Biochemist: The target is a DUF2845 domain-containing protein from Luteibacter, or possibly one domain of it: MKTLRFAAFALAAMFAGHASAASTVRFGQQVLSVGDTEGKVYQVAGQPTRTRPIESDHGGYQGDRLDYDTGAKTVQVFVRDGRVTRIEEINN

The starting binder is a nanobody, numbered sequentially along its chain: QVQLVESGGGLVQAGGSLRLSCAASGFTYRPYYVWWYRQAPGKEREWVAAINLRRSYTWYADSVKGRFTISRDNAKNTVYLQMNSLKPEDTAVYYCNVEVLTSDGDTEDYWGQGTQVTVSA

Modelled complex:
């Protein structure tokens, strides 16, 4: 008879903020959507709190991540070739 | 010591042109973005234009699109805002903001003190 003991290797994101993908996000009275131009991001949301270039493992530029700290959330807007490709929301 | 100096403001009649300069010195890190803002008396600061210096991409607020153009001179570490077809509603203090990439991959931003643009009717 085999006795099997499992050490639970929990995926311990014990304290990481909750991130969720979105197709749209609201800034005040206006909305950003995946597919919007990068210029619209600046018009609607203003200058990012942080900007980080995204590069591949082989050194190629893959766009930028634009971070917006809004208090309760951080909104990450991903842009490439002048367009929004992805929006992520992270609870702080 | 990091310094940003805007210049080129002044008084001009409607329909005229001005070229603003944002000259940067003393940075340890490479400039990444330059932003232009303006603030009219009694109004909130308004985004005008931006340039991504790595890719030379430019963006403009709808209110200035087609009239304003960003350019740069790498040899002088200077970014320009060419303002054509000026209107009285363009009257404001204009500011540049330079974002630099830090060694840890984040950005830091620096503000100039502003230059006055006044457009008379």
């Amino acid at each position: 008879m085999k006795t099997l003991r499992f050490a639970a290797f929990a995926l311990a994101a014990m304290f990481a903020g909750h991130a969720s993908a979105a197709s749209t996000v609201r800034f005040g009275q206006q909305v950003l959507s995946v597919g919007d131009t990068e210029g619209k991001v600046y018009q609607v949301a203003g200058q990012p709190t942080r900007t980080r270039p995204i590069e591949s493992d082989h050194g190629g530029y893959q766009g930028d991540r634009l971070d917006y700290d809004t208090g309760a959330k951080t909104v990450q807007v991903f842009v490439r070739d002048g367009r929004v490709t992805r929006i992520e929301e992270i609870n702080n | 010591q990091v310094q940003l100096v805007e210049s080129g403001g002044g008084l001009v009649q409607a329909g005229g042109s001005l070229r603003l300069s944002c000259a940067a010195s003393g940075f340890t890190y490479r400039p990444y973005y330059v932003w232009w803002y303006r603030q009219a008396p009694g109004k909130e600061r308004e985004w005008v234009a931006a340039i991504n210096l790595r890719r030379s991409y430019t963006w403009y607020a709808d209110s200035v699109k087609g009239r304003f153009t960003i350019s740069r001179d790498n040899a002088k570490n200077t970014v320009y805002l060419q303002m054509n077809s000026l209107k009285p509603e363009d009257t404001a203090v204009y500011y540049c903001n330079v974002e630099v990439l830090t060694s840890d991959g984040d950005t830091e931003d620096y503000w100039g003190q502003g230059t006055q643009v006044t457009v008379s009717a």

Structural biologist: All the structures here are computed, and the effects on binding are judged from those predictions rather than measured.

Biochemist: What does the replacement Y32G do in the binder's CDR1?

Structural biologist: Y32 lies against the target's T51 and P53 and hydrogen-bonds to its D64. Removing the side chain is predicted to be tolerated. G32 makes no lasting contact, and the salt bridge from binder R54 to target E55 disappears. However, binder Y33 now rests against target D64, and binder A50 against target Y42, which may compensate.

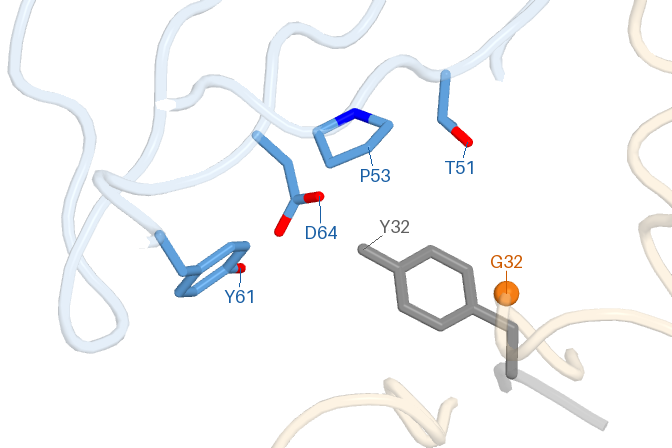
Y32G near target T51, P53, Y61 and D64, with the old side chain in gray, the new residue in orange and the target's residues in blue. The close-ups each come from a single predicted structure, whose polar contacts are dashed; only those that persist from model to model count as bonds in the text.

Biochemist: What about W59N, in CDR2?

Structural biologist: W59 covers E38, G39 and Y42 on a target helix. This replacement is predicted to be damaging, and the complex has no reliable modelled arrangement. Glycine leaves a flat spot on a helix that suits a broad ring, and asparagine is probably too small and polar to cover it.

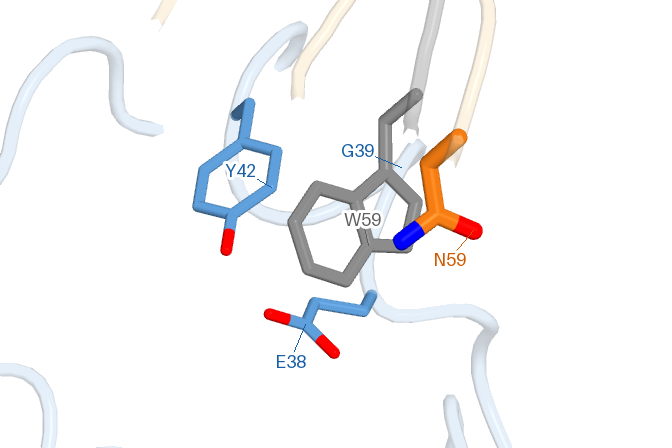
W59N beside target E38, G39 and Y42.

Biochemist: Suppose the same position takes a longer side chain, with W59R?

Structural biologist: That trades the ring over the helix for a positive charge, and the prediction is that it is severely damaging. The binder cannot be placed with confidence. Arginine could in principle pair with target E38, but apparently that is no substitute for the tryptophan's surface.

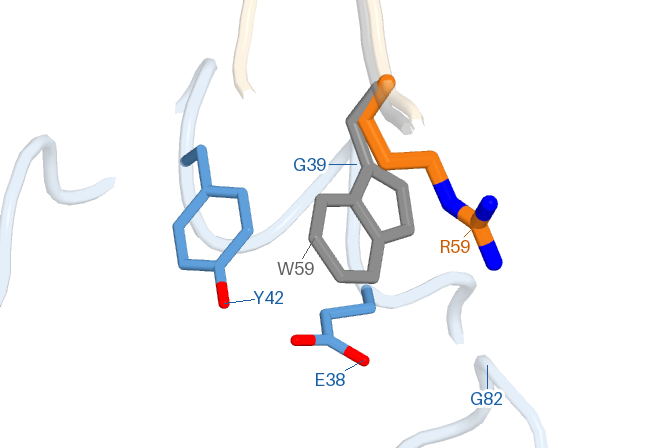
W59R laid onto the earlier design's pose, with target E38, G39, Y42 and G82.

Biochemist: And lysine there, W59K?

Structural biologist: Again the contact with target E38, G39 and Y42 is at stake. Lysine is also predicted to be severely damaging, and leaves the docking uncertain. Taken together, these replacements suggest that the patch needs a wide, rigid, largely nonpolar face.

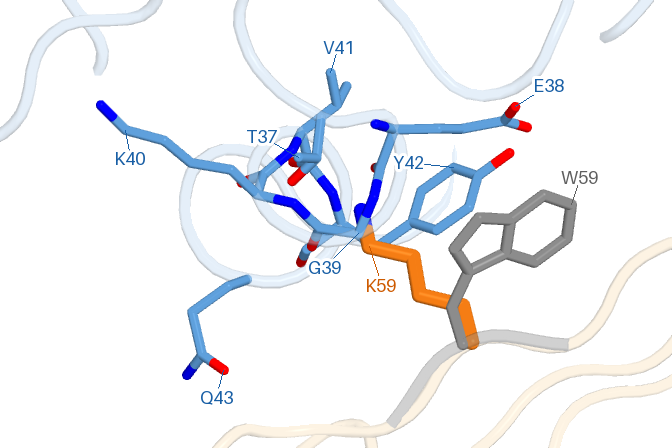
W59K laid onto the earlier design's pose, alongside target T37 through Q43.

Biochemist: Back in CDR1, how does Y32F fare?

Structural biologist: It keeps the ring that meets target T51 and P53 but removes the hydroxyl available to target D64. It is predicted to be tolerated, about level with the running best, which is still the starting nanobody. F32 retains only the T51 contact. As with glycine, the hydrogen bond seems dispensable.

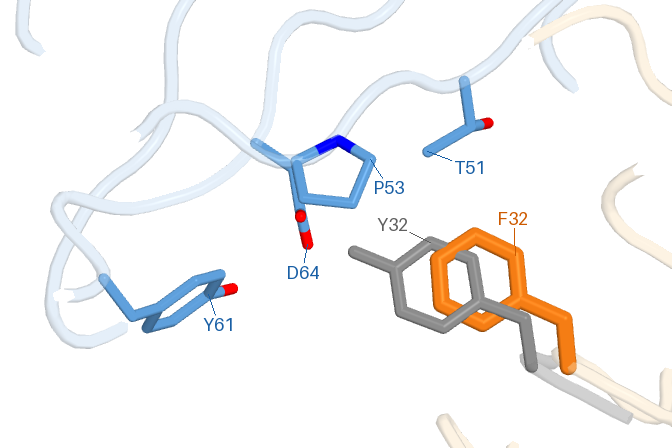
Y32F among target T51, P53, Y61 and D64.

Biochemist: What happens with R54Y, in CDR2?

Structural biologist: R54 forms a salt bridge with E55 on a target strand. Tyrosine is predicted to be tolerated, with no clear gain or loss. Y54 finds no stable partner, while binder Y37 gains a hydrogen bond to the backbone of target Q47 and binder A50 meets target Y42. The salt bridge may be worth little, as is common where water competes for the charges.

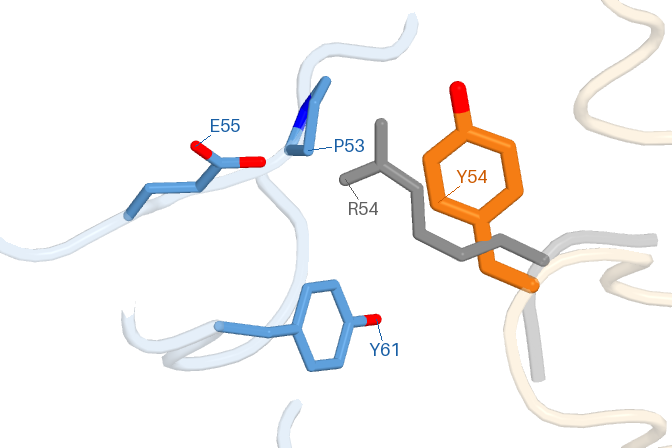
R54Y near target P53, E55 and Y61.

Biochemist: Over in CDR3, what about T107I?

Structural biologist: T107 sits against target T51 and hydrogen-bonds to its backbone. Isoleucine is predicted to be damaging, and no dependable binding geometry emerges. Both side chains branch close to the backbone, but isoleucine is larger and has no hydroxyl. I infer that this spot beside the target strand suits something small and polar.

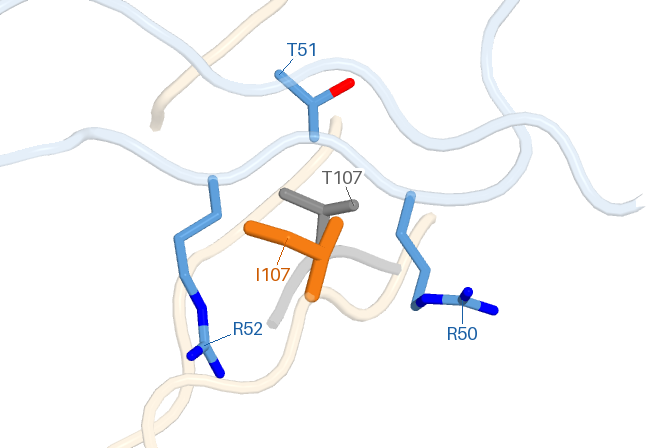
T107I beside target R50, T51 and R52.

Biochemist: How does the binder respond to W35S, in CDR1?

Structural biologist: W35 nestles against Y42 on the target helix and Q47 and P48 in the loop that follows. Serine here is predicted to be damaging. The binder's placement becomes uncertain, plausibly because so small a residue leaves a gap where the ring met tyrosine and proline.

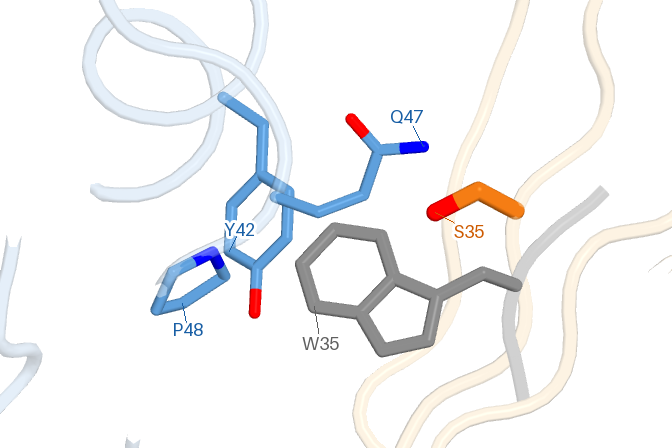
W35S facing target Y42, Q47 and P48.

Biochemist: What if binder position 54 loses its side chain altogether, with R54G?

Structural biologist: The salt bridge to target E55 goes, yet the design is predicted to be tolerated, much the same as the running best. G54 has no persistent contact with the target. Since both a large ring and no side chain will do, this position seems to carry little of the interface.

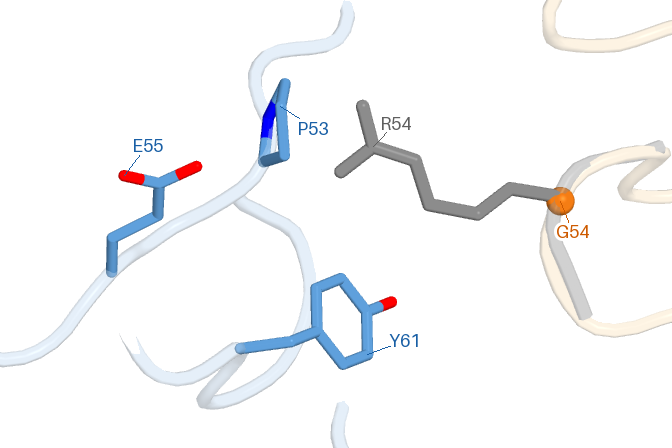
R54G near target P53, E55 and Y61.

Biochemist: And W35Q?

Structural biologist: This puts a flexible amide where the ring meets target Y42, Q47 and P48. It is predicted to be severely damaging, with no trustworthy model of the complex. Glutamine reaches further than serine, but it probably cannot reproduce the flat surface that fits between helix and loop.

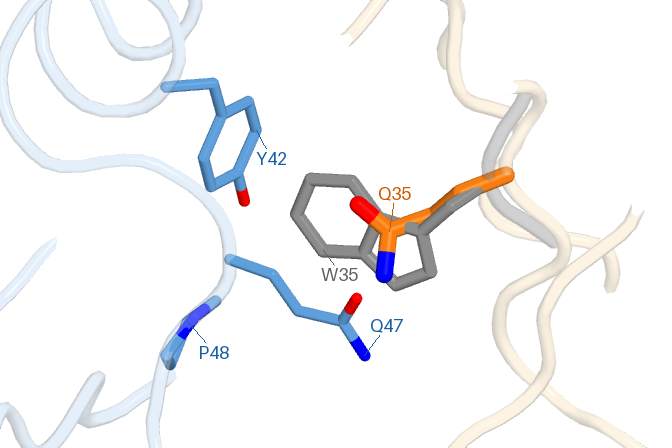
W35Q laid onto the earlier design's pose, with target Y42, Q47 and P48.

Biochemist: What does Y33V do, also in CDR1?

Structural biologist: Y33 hydrogen-bonds to the target's E38 and D64 and leans on its T51. The predicted effect is damaging, and the binder no longer docks convincingly. Valine has neither the reach nor a polar group to engage those acids, though this design cannot separate the loss of the hydroxyl from that of the ring.

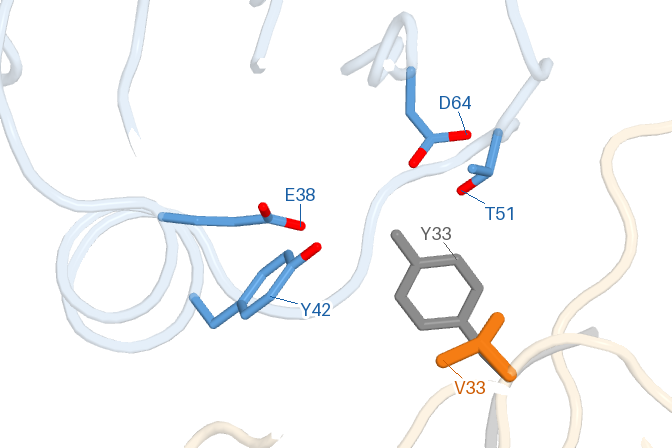
Y33V laid onto the earlier design's pose, with target E38, Y42, T51 and D64.

Biochemist: How about a nonpolar residue at binder position 35, W35V?

Structural biologist: Valine takes the ring's place against target Y42, Q47 and P48, and is predicted to be severely damaging. The complex is again poorly defined. Being hydrophobic seems insufficient, so size and shape likely matter. The contacts do not explain why serine costs less.

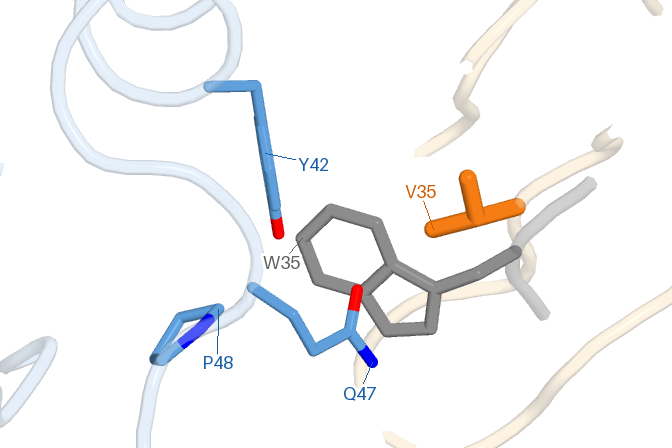
W35V facing target Y42, Q47 and P48.

Biochemist: What comes of D106L, in CDR3?

Structural biologist: D106 makes a salt bridge with target R52. Leucine is predicted to be tolerated, so the running best is unchanged. L106 only grazes R52, but binder Y32 now lies against that arginine, binder W35 reaches target T51, and binder A50 meets target Y42. This charge pair also looks dispensable, perhaps because the added packing offsets it.

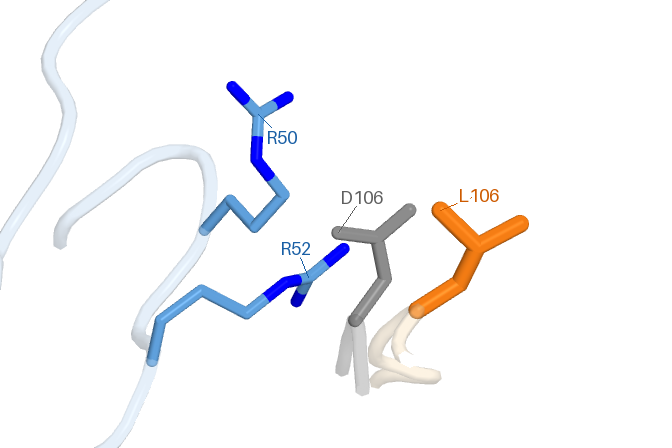
D106L beside target R50 and R52.

Biochemist: And its neighbor in the loop, with G105Y?

Structural biologist: G105 hydrogen-bonds through its backbone to target R52. The replacement is predicted to be advantageous, and this design becomes the running best. Y105 itself only brushes R52. Meanwhile binder Y32 settles against R52 and hydrogen-bonds to its backbone, and binder A50 contacts target Y42. The benefit may be indirect, since replacing glycine restricts a loop's freedom, but the contacts do not establish that.

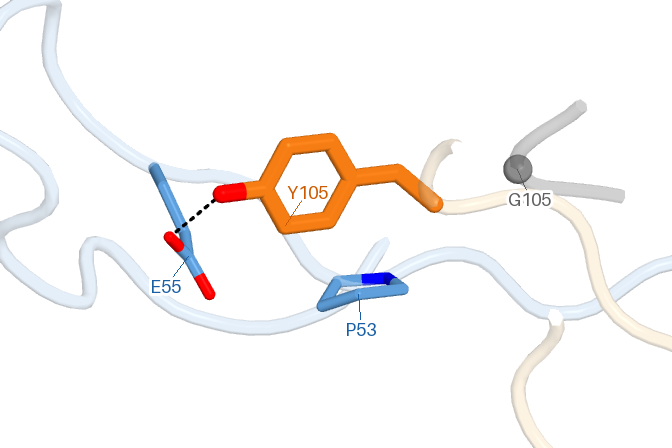
G105Y near target P53 and E55.

Biochemist: With G105Y in place, what does Y32K do?

Structural biologist: Y32 now touches target T51, R52, P53 and D64, with hydrogen bonds to D64 and the R52 backbone. Lysine is predicted to be damaging, and leaves the binder without a credible placement. Glycine and phenylalanine were tolerated, so the trouble may be a positive charge near target R52. Those designs lacked G105Y, however, and the tyrosine may matter more now.

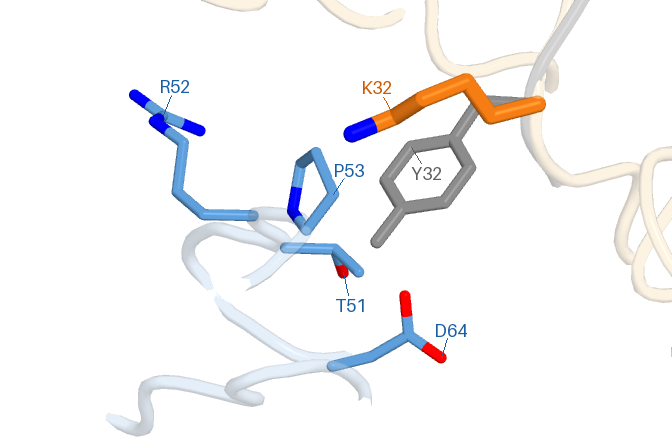
Y32K laid onto the earlier design's pose, with target T51, R52, P53 and D64.

Biochemist: What about W35I on this background?

Structural biologist: In the running best, W35 rests on target P48. Isoleucine is predicted to be severely damaging, and the binding mode is unresolved. Even a larger aliphatic side chain does not stand in for tryptophan, which supports a need for the broad ring. That ring might also help support the binder's own loops.

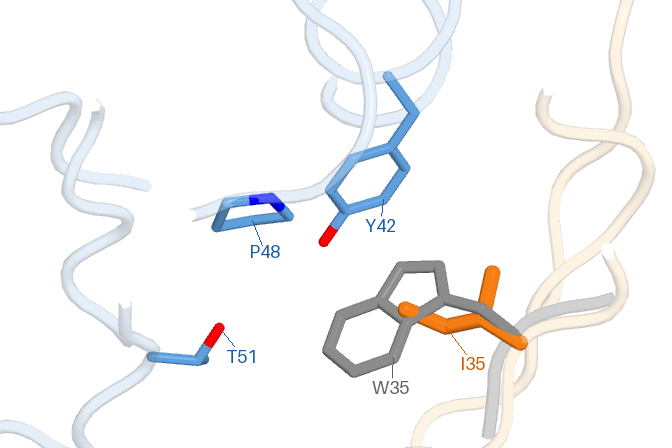
W35I laid onto the earlier design's pose, with target Y42, P48 and T51.

Biochemist: How does N52T fare, in CDR2?

Structural biologist: Binder N52 hydrogen-bonds to target D64. Threonine is predicted to be damaging. T52 loses that bond and just skims target E38. Binder Y32 lets go of target R52, and binder R54 gives up its salt bridge to target E55 while coming to rest on target Y61. The amide probably has the reach to engage D64 and hold its neighbors in position, which the shorter threonine lacks.

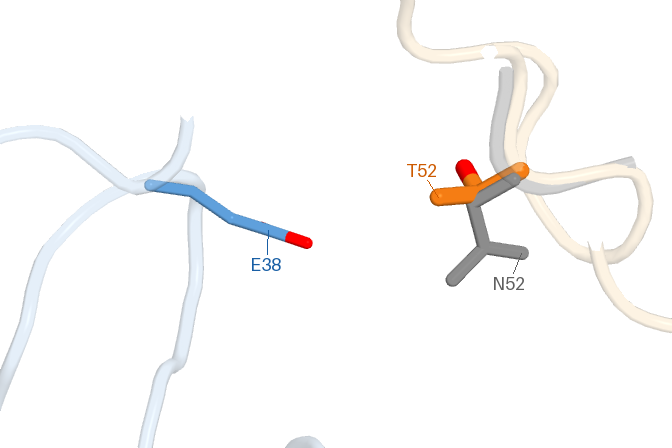
N52T near target E38, with the old binder laid onto the new pose.

Biochemist: What happens with D109Y, toward the end of CDR3?

Structural biologist: D109 makes only glancing contact with target Q47. Tyrosine is predicted to be strongly advantageous, so it joins G105Y in the running best. Y109 lies against Q47 and hydrogen-bonds to the backbone of target P48. Binder Y33 shifts from target T51 to Y42, where it packs and hydrogen-bonds. Binder R54 meets target Y61, while binder Y32 releases target R52. The likely reason for the gain is that tyrosine spans a gap aspartate could not, bringing both a ring and a hydrogen-bond donor to the target loop.

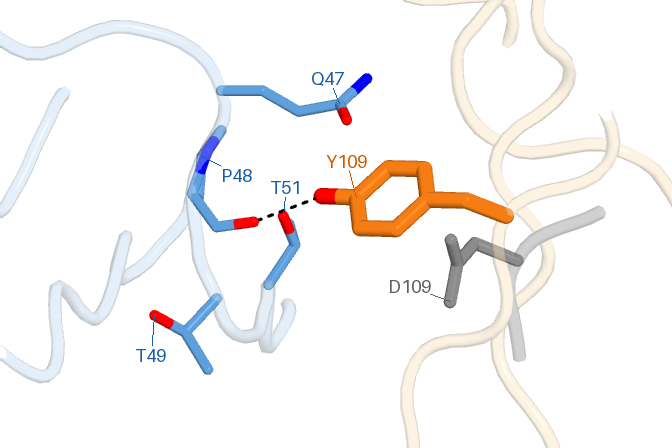
D109Y beside target Q47, P48, T49 and T51.

Biochemist: And R55N, in CDR2?

Structural biologist: Binder R55 lies along Y61 in a target loop. The prediction is that asparagine is advantageous, and it is carried into the running best. N55 hardly contacts Y61, but binder N52 gains a hydrogen bond to that tyrosine, and binder Y57 settles against target G82. Removing the long arginine may let the rest of CDR2 sit closer.

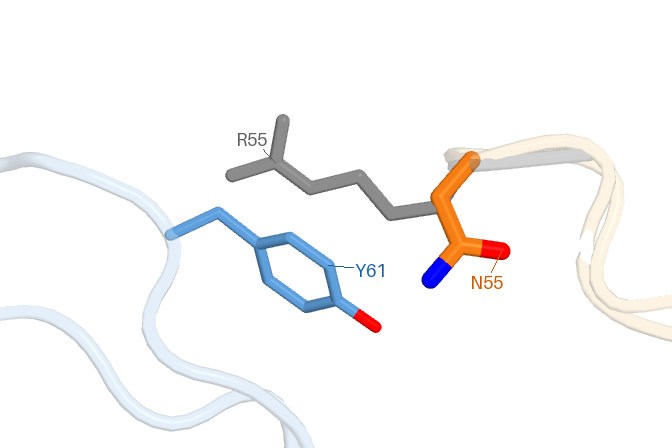
R55N beside target Y61.

Biochemist: Which design is best overall?

Structural biologist: The one combining G105Y, D109Y and R55N. Its interface is confidently modelled, and it is predicted to be strongly advantageous relative to the start. Its sequence is: QVQLVESGGGLVQAGGSLRLSCAASGFTYRPYYVWWYRQAPGKEREWVAAINLRNSYTWYADSVKGRFTISRDNAKNTVYLQMNSLKPEDTAVYYCNVEVLTSDYDTEYYWGQGTQVTVSA

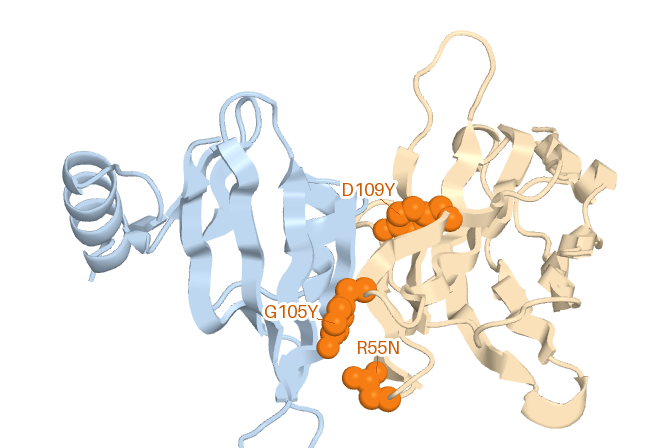
The whole final complex, with the target in pale blue, the binder in pale orange and the side chains that differ from the start as orange spheres.

Biochemist: So what does this target want from a binder?

Structural biologist: The predictions favor broad aromatic side chains over its helix and the adjoining loop. Binder W59 covers target E38, G39, Y42 and G82, and binder W35 fits against target Y42, Q47 and P48. Every replacement of either is predicted to be damaging. Binder Y109 extends that coverage along Q47 and P48, and brings the largest predicted gain.

They also favor neutral hydrogen-bonding groups with the right reach: binder Y33 for target E38, Y42 and D64, binder N52 for target Y61 and D64, and binder T107 for the backbone of target T51. Tyrosine at binder position 105, which ends up against target R52, and asparagine at 55 are preferred too, perhaps partly through their effects on neighbors. The salt bridges from binder R54 and D106 each appear optional.

On these predictions, the things to avoid in the binder are small, aliphatic or flexible polar residues at 35, small polar or positively charged ones at 59, lysine at 32, and short branched ones at 33 and 52. The hydroxyl at 107 is best kept rather than traded for hydrophobic bulk.